A binder for this site had to cover small nonpolar side chains and a methionine on a helical surface while accommodating the charged residues around them. The target was a winged helix-turn-helix domain-containing protein from Betaproteobacteria, and the binder was a 78-residue minibinder.

Target sequence: MPVEMPVETRVKTPEKILAALMARPDLTLAGLASSIGKSLSAVERATARLVREEKLRFVGPKKGGHWEVLE

Starting binder: QNSAQLLAKIVTKEFTIVILQHGKKTGNAFVFIVLPKKYVKDLKLDKKVEKKIKRILNDFQRRNKVKIEEIVIIFEPQ

Modelled complex:
């Protein structure tokens, strides 16, 4: 089946966040929000939840650090 | 219950493809294509980029014996 631009997807915000950060670990939260089409506050809440659930962590200084997706 | 597991990260000049497998495994894969917005017009991928993506994904499905369940576009920030 050919690749087509999806109109809508079943993929939820946490999965989009993890995929985006695997591709671009140095995204800011603002950049991440722009990349997945969500508000900054929605991304902030979702990333905080992912960190709390030990699925995501931030490594290094606030400027110049990067995200690490955990298993 | 299960978290998504990384099957592959494929980096090209035009895009990055991240392929995840469901935590509730049925052998199905979810594909995330991260690329600049300029390659998408009127909800359609640039033809050359689309052809390259299809080739990569078809090869991946065959070699890894997985079925791609869904393809999601994520735009790089400006």
């Amino acid at each position: 089946m050919p690749v087509e631009m999806p109109v809508e997807t079943r993929v939820k915000t946490p999965e989009k966040i993890l995929a985006a950060l695997m591709a671009r670990p140095d995204l800011t939260l603002a950049g991440l929000a722009s990349s997945i089409g969500k508000s900054l506050s929605a991304v902030e809440r979702a990333t905080a939840r992912l960190v709390r659930e030990e699925k995501l962590r931030f490594v290094g200084p606030k400027k110049g650090g990067h995200w690490e997706v955990l298993e | 219950q299960n978290s998504a597991q990384l099957l592959a990260k494929i980096v090209t000049k035009e895009f990055t493809i991240v392929i995840l497998q469901h935590g509730k495994k049925t052998g199905n894969a979810f594909v995330f294509i991260v690329l600049p917005k300029k390659y998408v017009k009127d909800l359609k991928l640039d033809k050359k980029v689309e052809k390259k993506i299809k080739r990569i994904l078809n090869d991946f499905q065959r070699r890894n014996k997985v079925k791609i369940e869904e393809i999601v576009i994520i735009f790089e920030p400006q």

None of these binders was made or assayed; all structures and binding effects were predicted. Each candidate was compared with its parent, the best design up to that point.

## Candidate 1: Q5K/E76L

Binder Q5, on strand 1, grazed target E71, while binder E76, on strand 4, formed a salt bridge with target R24. Predicted affinity increased, and the double mutant became the parent.

K5 made no steady contact, but L76 lay against target R24 and L27. Elsewhere, binder F30 gained contact with target E15, V18 lost target A23, and F75 lost its backbone-to-backbone hydrogen bond with target S35. Leucine plausibly suited the neighboring leucine and the arginine's hydrocarbon stem, although neither mutation was tried alone.

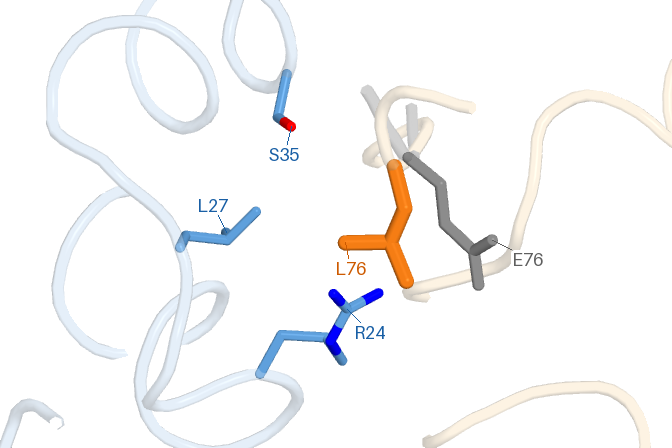
E76L is shown with target R24, L27 and S35, with the old side chain gray, the new one orange and target residues blue. Dashes in these pictures mark polar contacts in a single prediction; some don't hold up in repeat predictions, and the text doesn't count them.

## Candidate 2: V18L/L76V

On binder strand 2, V18 touched target A19 and M22; L76 covered target R24 and L27. Predicted affinity stayed about level, so the parent was kept.

Both replacements retained those partners, suggesting some tolerance in aliphatic size. Contacts gained elsewhere with target S34 and M5 may have offset those lost by binder L20 and F30.

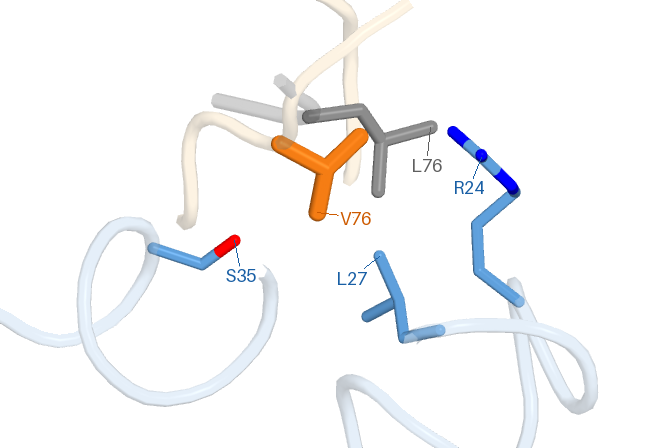
L76V is shown beside target R24, L27 and S35.

## Candidate 3: Q1S

The binder's N-terminal glutamine had no steady partner. Serine left predicted affinity essentially unchanged and was not retained. It also found no lasting contact, consistent with one free polar side chain replacing another.

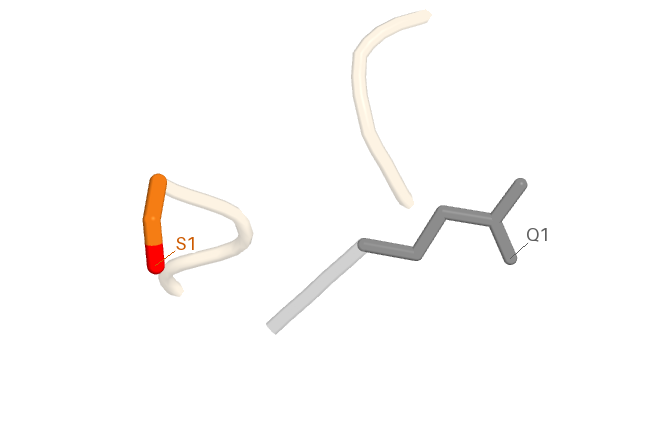
Q1S is shown with the old binder overlaid on the new pose and no target residue near enough to draw.

## Candidate 4: N58F/I71W

N58, in the binder's helix, brushed target M1, and I71, on strand 4, rested on target V3. The pair made little difference to predicted affinity and was set aside.

W71 touched target M1 instead, F58 had no stable partner, and binder E70 lost its packing against target V11. The larger rings apparently added little useful buried surface.

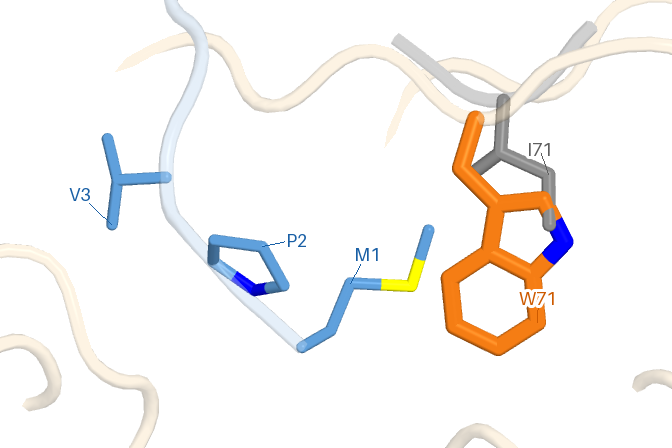
I71W is shown with target M1, P2 and V3.

## Candidate 5: F32W/L43V

Binder F32, on strand 3, fitted against target V11, E15, K16 and A19, whereas loop residue L43 had no steady target contact. Predicted affinity decreased sharply, and the parent stood.

The complex could not be modelled reliably, leaving the new contacts unknown. Tryptophan may have been too bulky for the phenylalanine's site, but its effect was not separated from that of L43V.

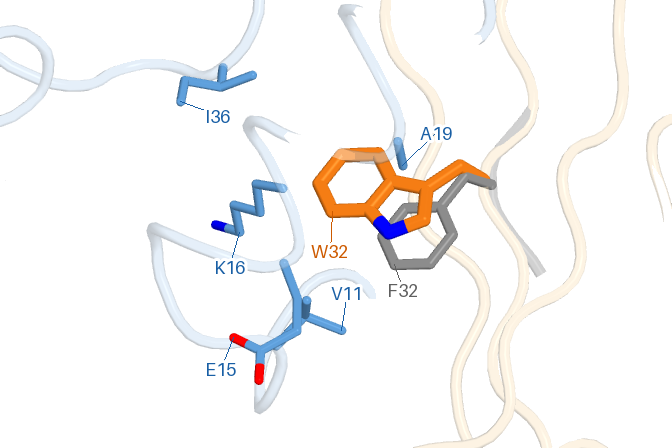
F32W is shown among target V11, E15, K16, A19 and I36.

## Candidate 6: E70D

On binder strand 4, E70 hydrogen-bonded to target T9 and the R10 backbone, formed a salt bridge with R10, and lay against T9 and V11. Shortening it left predicted affinity about the same, and glutamate stayed.

D70 kept only the hydrogen bond and packing with target T9. The other interactions may have contributed little, as often happens when polar contacts compete with water.

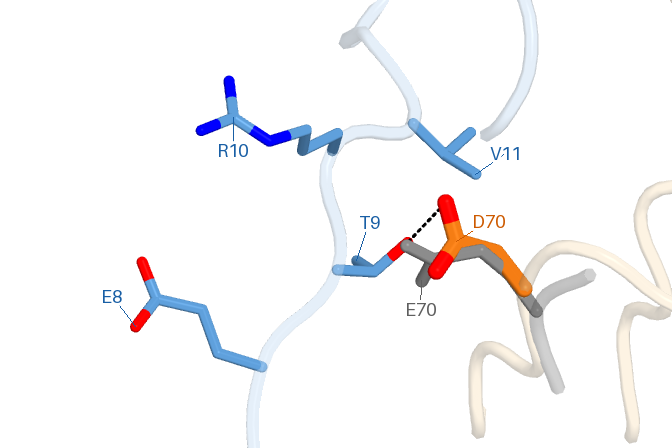
E70D is shown with target E8, T9, R10 and V11.

## Candidate 7: L43G

This mutation removed the side chain of binder L43, which had no persistent target partner. An increase in predicted affinity made this candidate the parent.

G43 had no such partner either, so contacts did not explain the gain. Glycine may have let the loop adopt a more favorable backbone conformation.

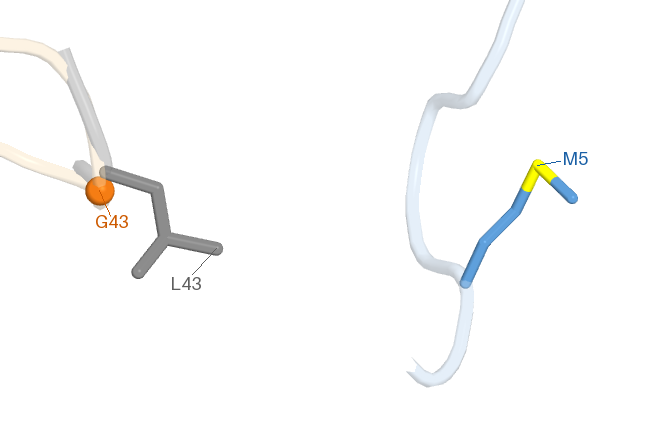
L43G is shown near target M5.

## Candidate 8: L6K

Binder L6, on strand 1, made only glancing contact with target M22. With lysine there, predicted affinity held steady, and the parent was retained.

K6 packed against that methionine, presumably through its methylene groups, while binder L76 lost contact with target L27. The two changes may have cancelled.

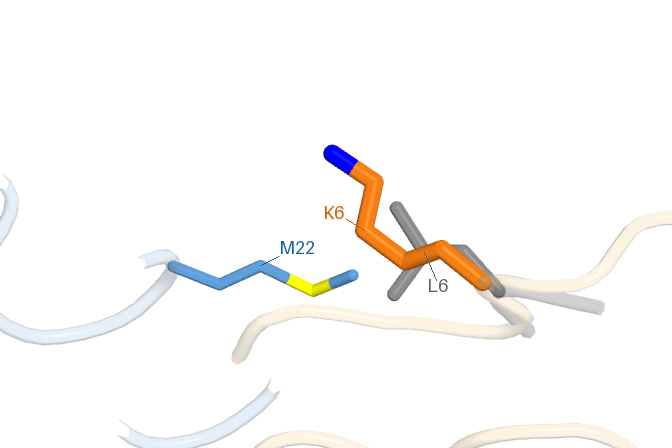
L6K is shown beside target M22.

## Candidate 9: E69K

E69 sat in a binder loop without a steady target contact. Reversing its charge decreased predicted affinity, so the mutation was dropped.

K69 also lacked a lasting partner. Repulsion from nearby target R10 was a plausible cause, since charges interact without touching.

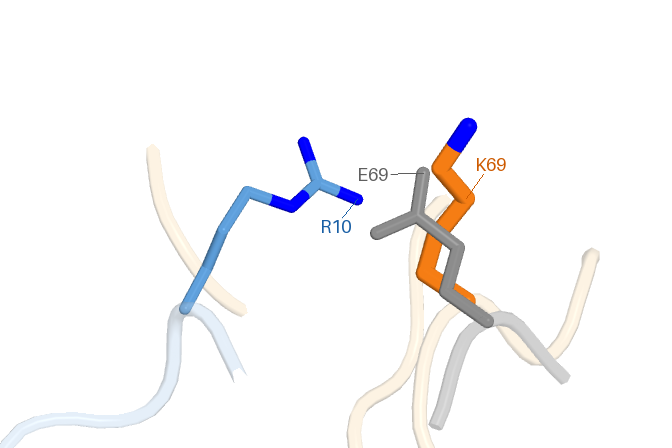
E69K is shown near target R10.

## Candidate 10: T16V/F32H

T16, on binder strand 2, touched target A23, and F32 spanned target V11, E15, K16 and A19. A large decrease in predicted affinity followed, and neither mutation was kept.

No dependable binding pose emerged. Smaller, more polar histidine may have filled the site poorly. Both candidates that replaced F32 fared much worse, suggesting a preference for phenylalanine, though each carried a second mutation.

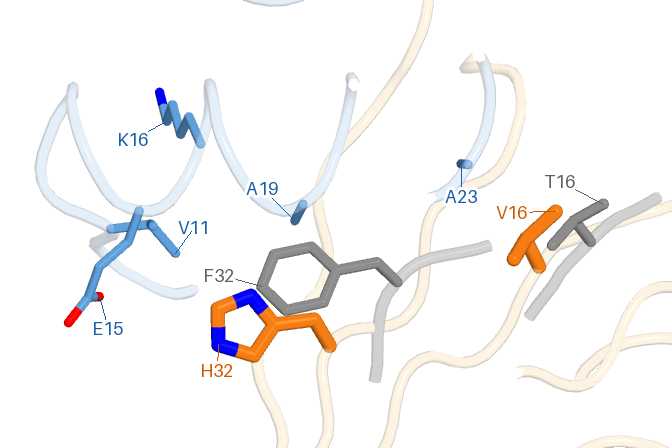
T16V/F32H is shown with target V11, E15, K16, A19 and A23.

## Candidate 11: A4R

Binder A4, on strand 1, had no regular contact with the target. Predicted affinity barely moved with arginine, and alanine remained.

R4 reached target E15, packing against it and forming a salt bridge. The cost of desolvating the charges and restraining a long side chain may have consumed the benefit.

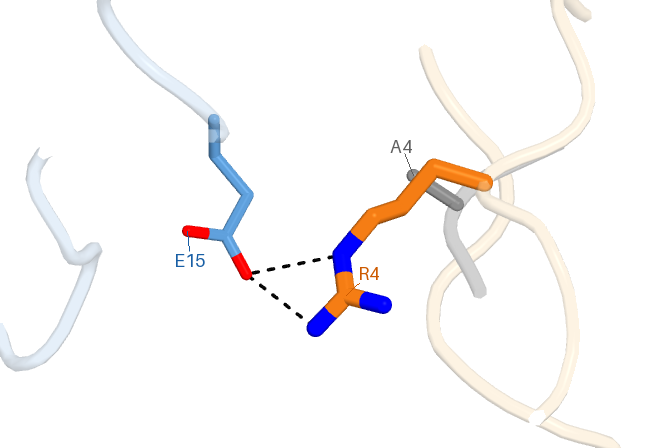
A4R is shown beside target E15.

## Candidate 12: F75K

On binder strand 4, F75 hydrogen-bonded to target S35 through its backbone. Lysine increased predicted affinity and was carried forward.

K75 kept that bond and restored the backbone-to-backbone bond with the same serine. Because these contacts used the binder's main chain, the side chain probably acted indirectly, perhaps by tolerating solvent better or letting the strand settle.

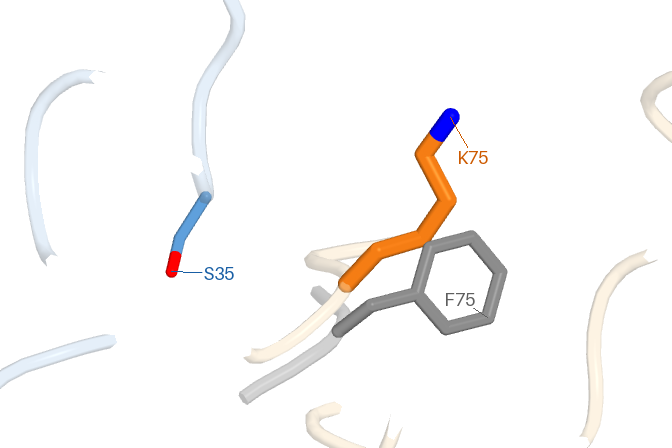
F75K is shown with target S35.

## Candidate 13: L6K

In the parent now carrying K75, binder L6 still only skimmed target M22. Lysine again produced no clear change in predicted affinity and was left out.

K6 packed against the methionine as before, while binder I71 lost contact with target P6. Similar outcomes in two backgrounds suggested that position 6 accepted either side chain.

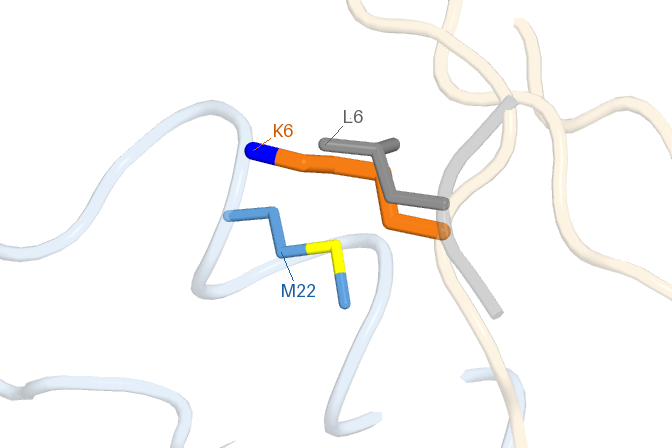
L6K is shown next to target M22.

## Candidate 14: A4V

Binder A4, still without a steady partner, was replaced by valine. Predicted affinity was comparable to that of the parent, which was kept.

V4 did not engage the target, and binder F30 lost contact with target E15. Together with A4R, this suggested that little depended on position 4.

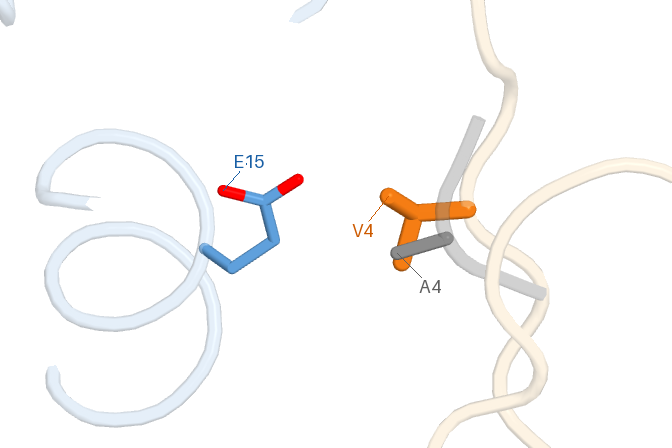
A4V is shown near target E15.

## Candidate 15: L76W

Tryptophan replaced binder L76, which lay against target R24 and L27. Predicted affinity decreased steeply, so leucine stayed.

W76 retained target R24 but lost L27. Leucine and valine had each reached both, so the broad, rigid indole probably fitted this patch poorly despite being hydrophobic.

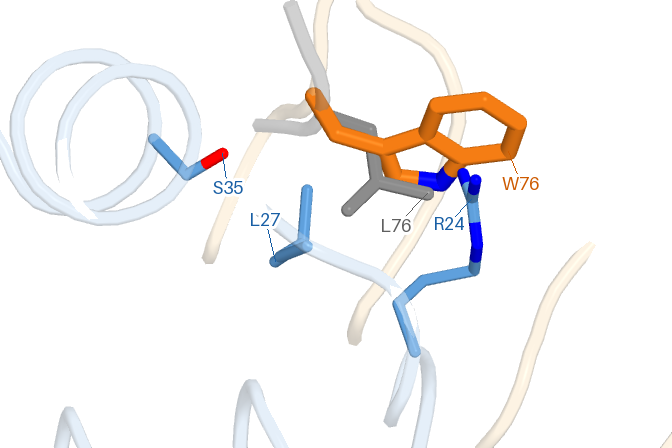
L76W is shown with target R24, L27 and S35.

## Candidate 16: Q1S/H22I

Neither binder Q1 nor H22, on strand 2, had a steady target partner. Changing both increased predicted affinity, and the pair was kept.

S1 touched target P14 and hydrogen-bonded to target E53 and K55, also bonding to the latter through its backbone. I22 packed against target E15. Binder L6 gained contact with target M22, while F30 lost target E15, and binder E50 and K54 lost target M5. Since Q1S alone had been neutral in an earlier parent, isoleucine may have supplied the gain or helped seat the terminus, but H22I was never isolated.

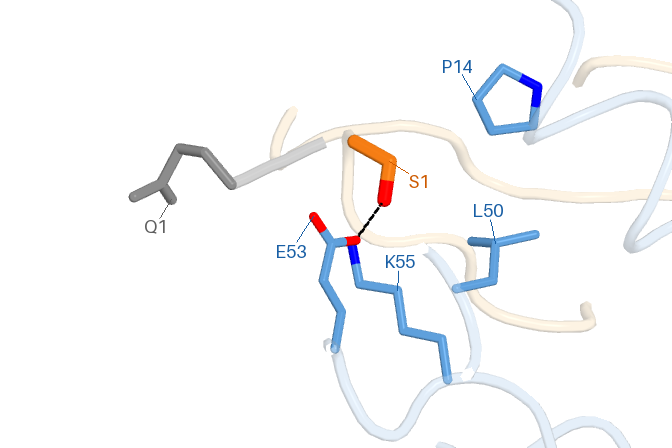
Q1S is shown with target P14, L50, E53 and K55, with the old binder overlaid on the new pose.

## The resulting design

Candidate 16 was the best overall. It carried Q1S/Q5K/H22I/L43G/F75K/E76L and had a confidently modelled interface, with predicted affinity far above that of the start.

Final binder: SNSAKLLAKIVTKEFTIVILQIGKKTGNAFVFIVLPKKYVKDGKLDKKVEKKIKRILNDFQRRNKVKIEEIVIIKLPQ

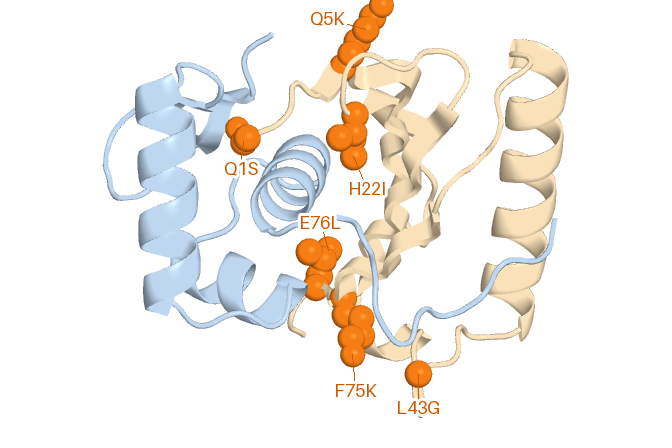
The final complex is shown with the target pale blue, the binder pale orange and side chains that differ from the start as orange spheres.

The predictions favored a largely nonpolar sheet face. Binder F32 covered target V11, E15, K16 and A19, flanked by binder I22 and F30, while binder T16, V18, L20 and V34 together covered target A19, M22 and A23. Along strand 4, they favored a compact aliphatic residue at position 76 against target R24 and L27, and lysine at 75, whose backbone bonded to target S35.

At the margins, the preferred design had glycine at binder position 43, a hydrogen-bonding serine at 1 in combination with I22, and acidic residues at 69 and 70. E69 ultimately formed a salt bridge with target R10, and either acid at 70 reached target T9. Extra contacts from positions 4 and 6 brought no predicted gain. The predictions argued against tryptophan at 76, lysine at 69 and, less certainly, replacing F32 with a bulkier or more polar ring.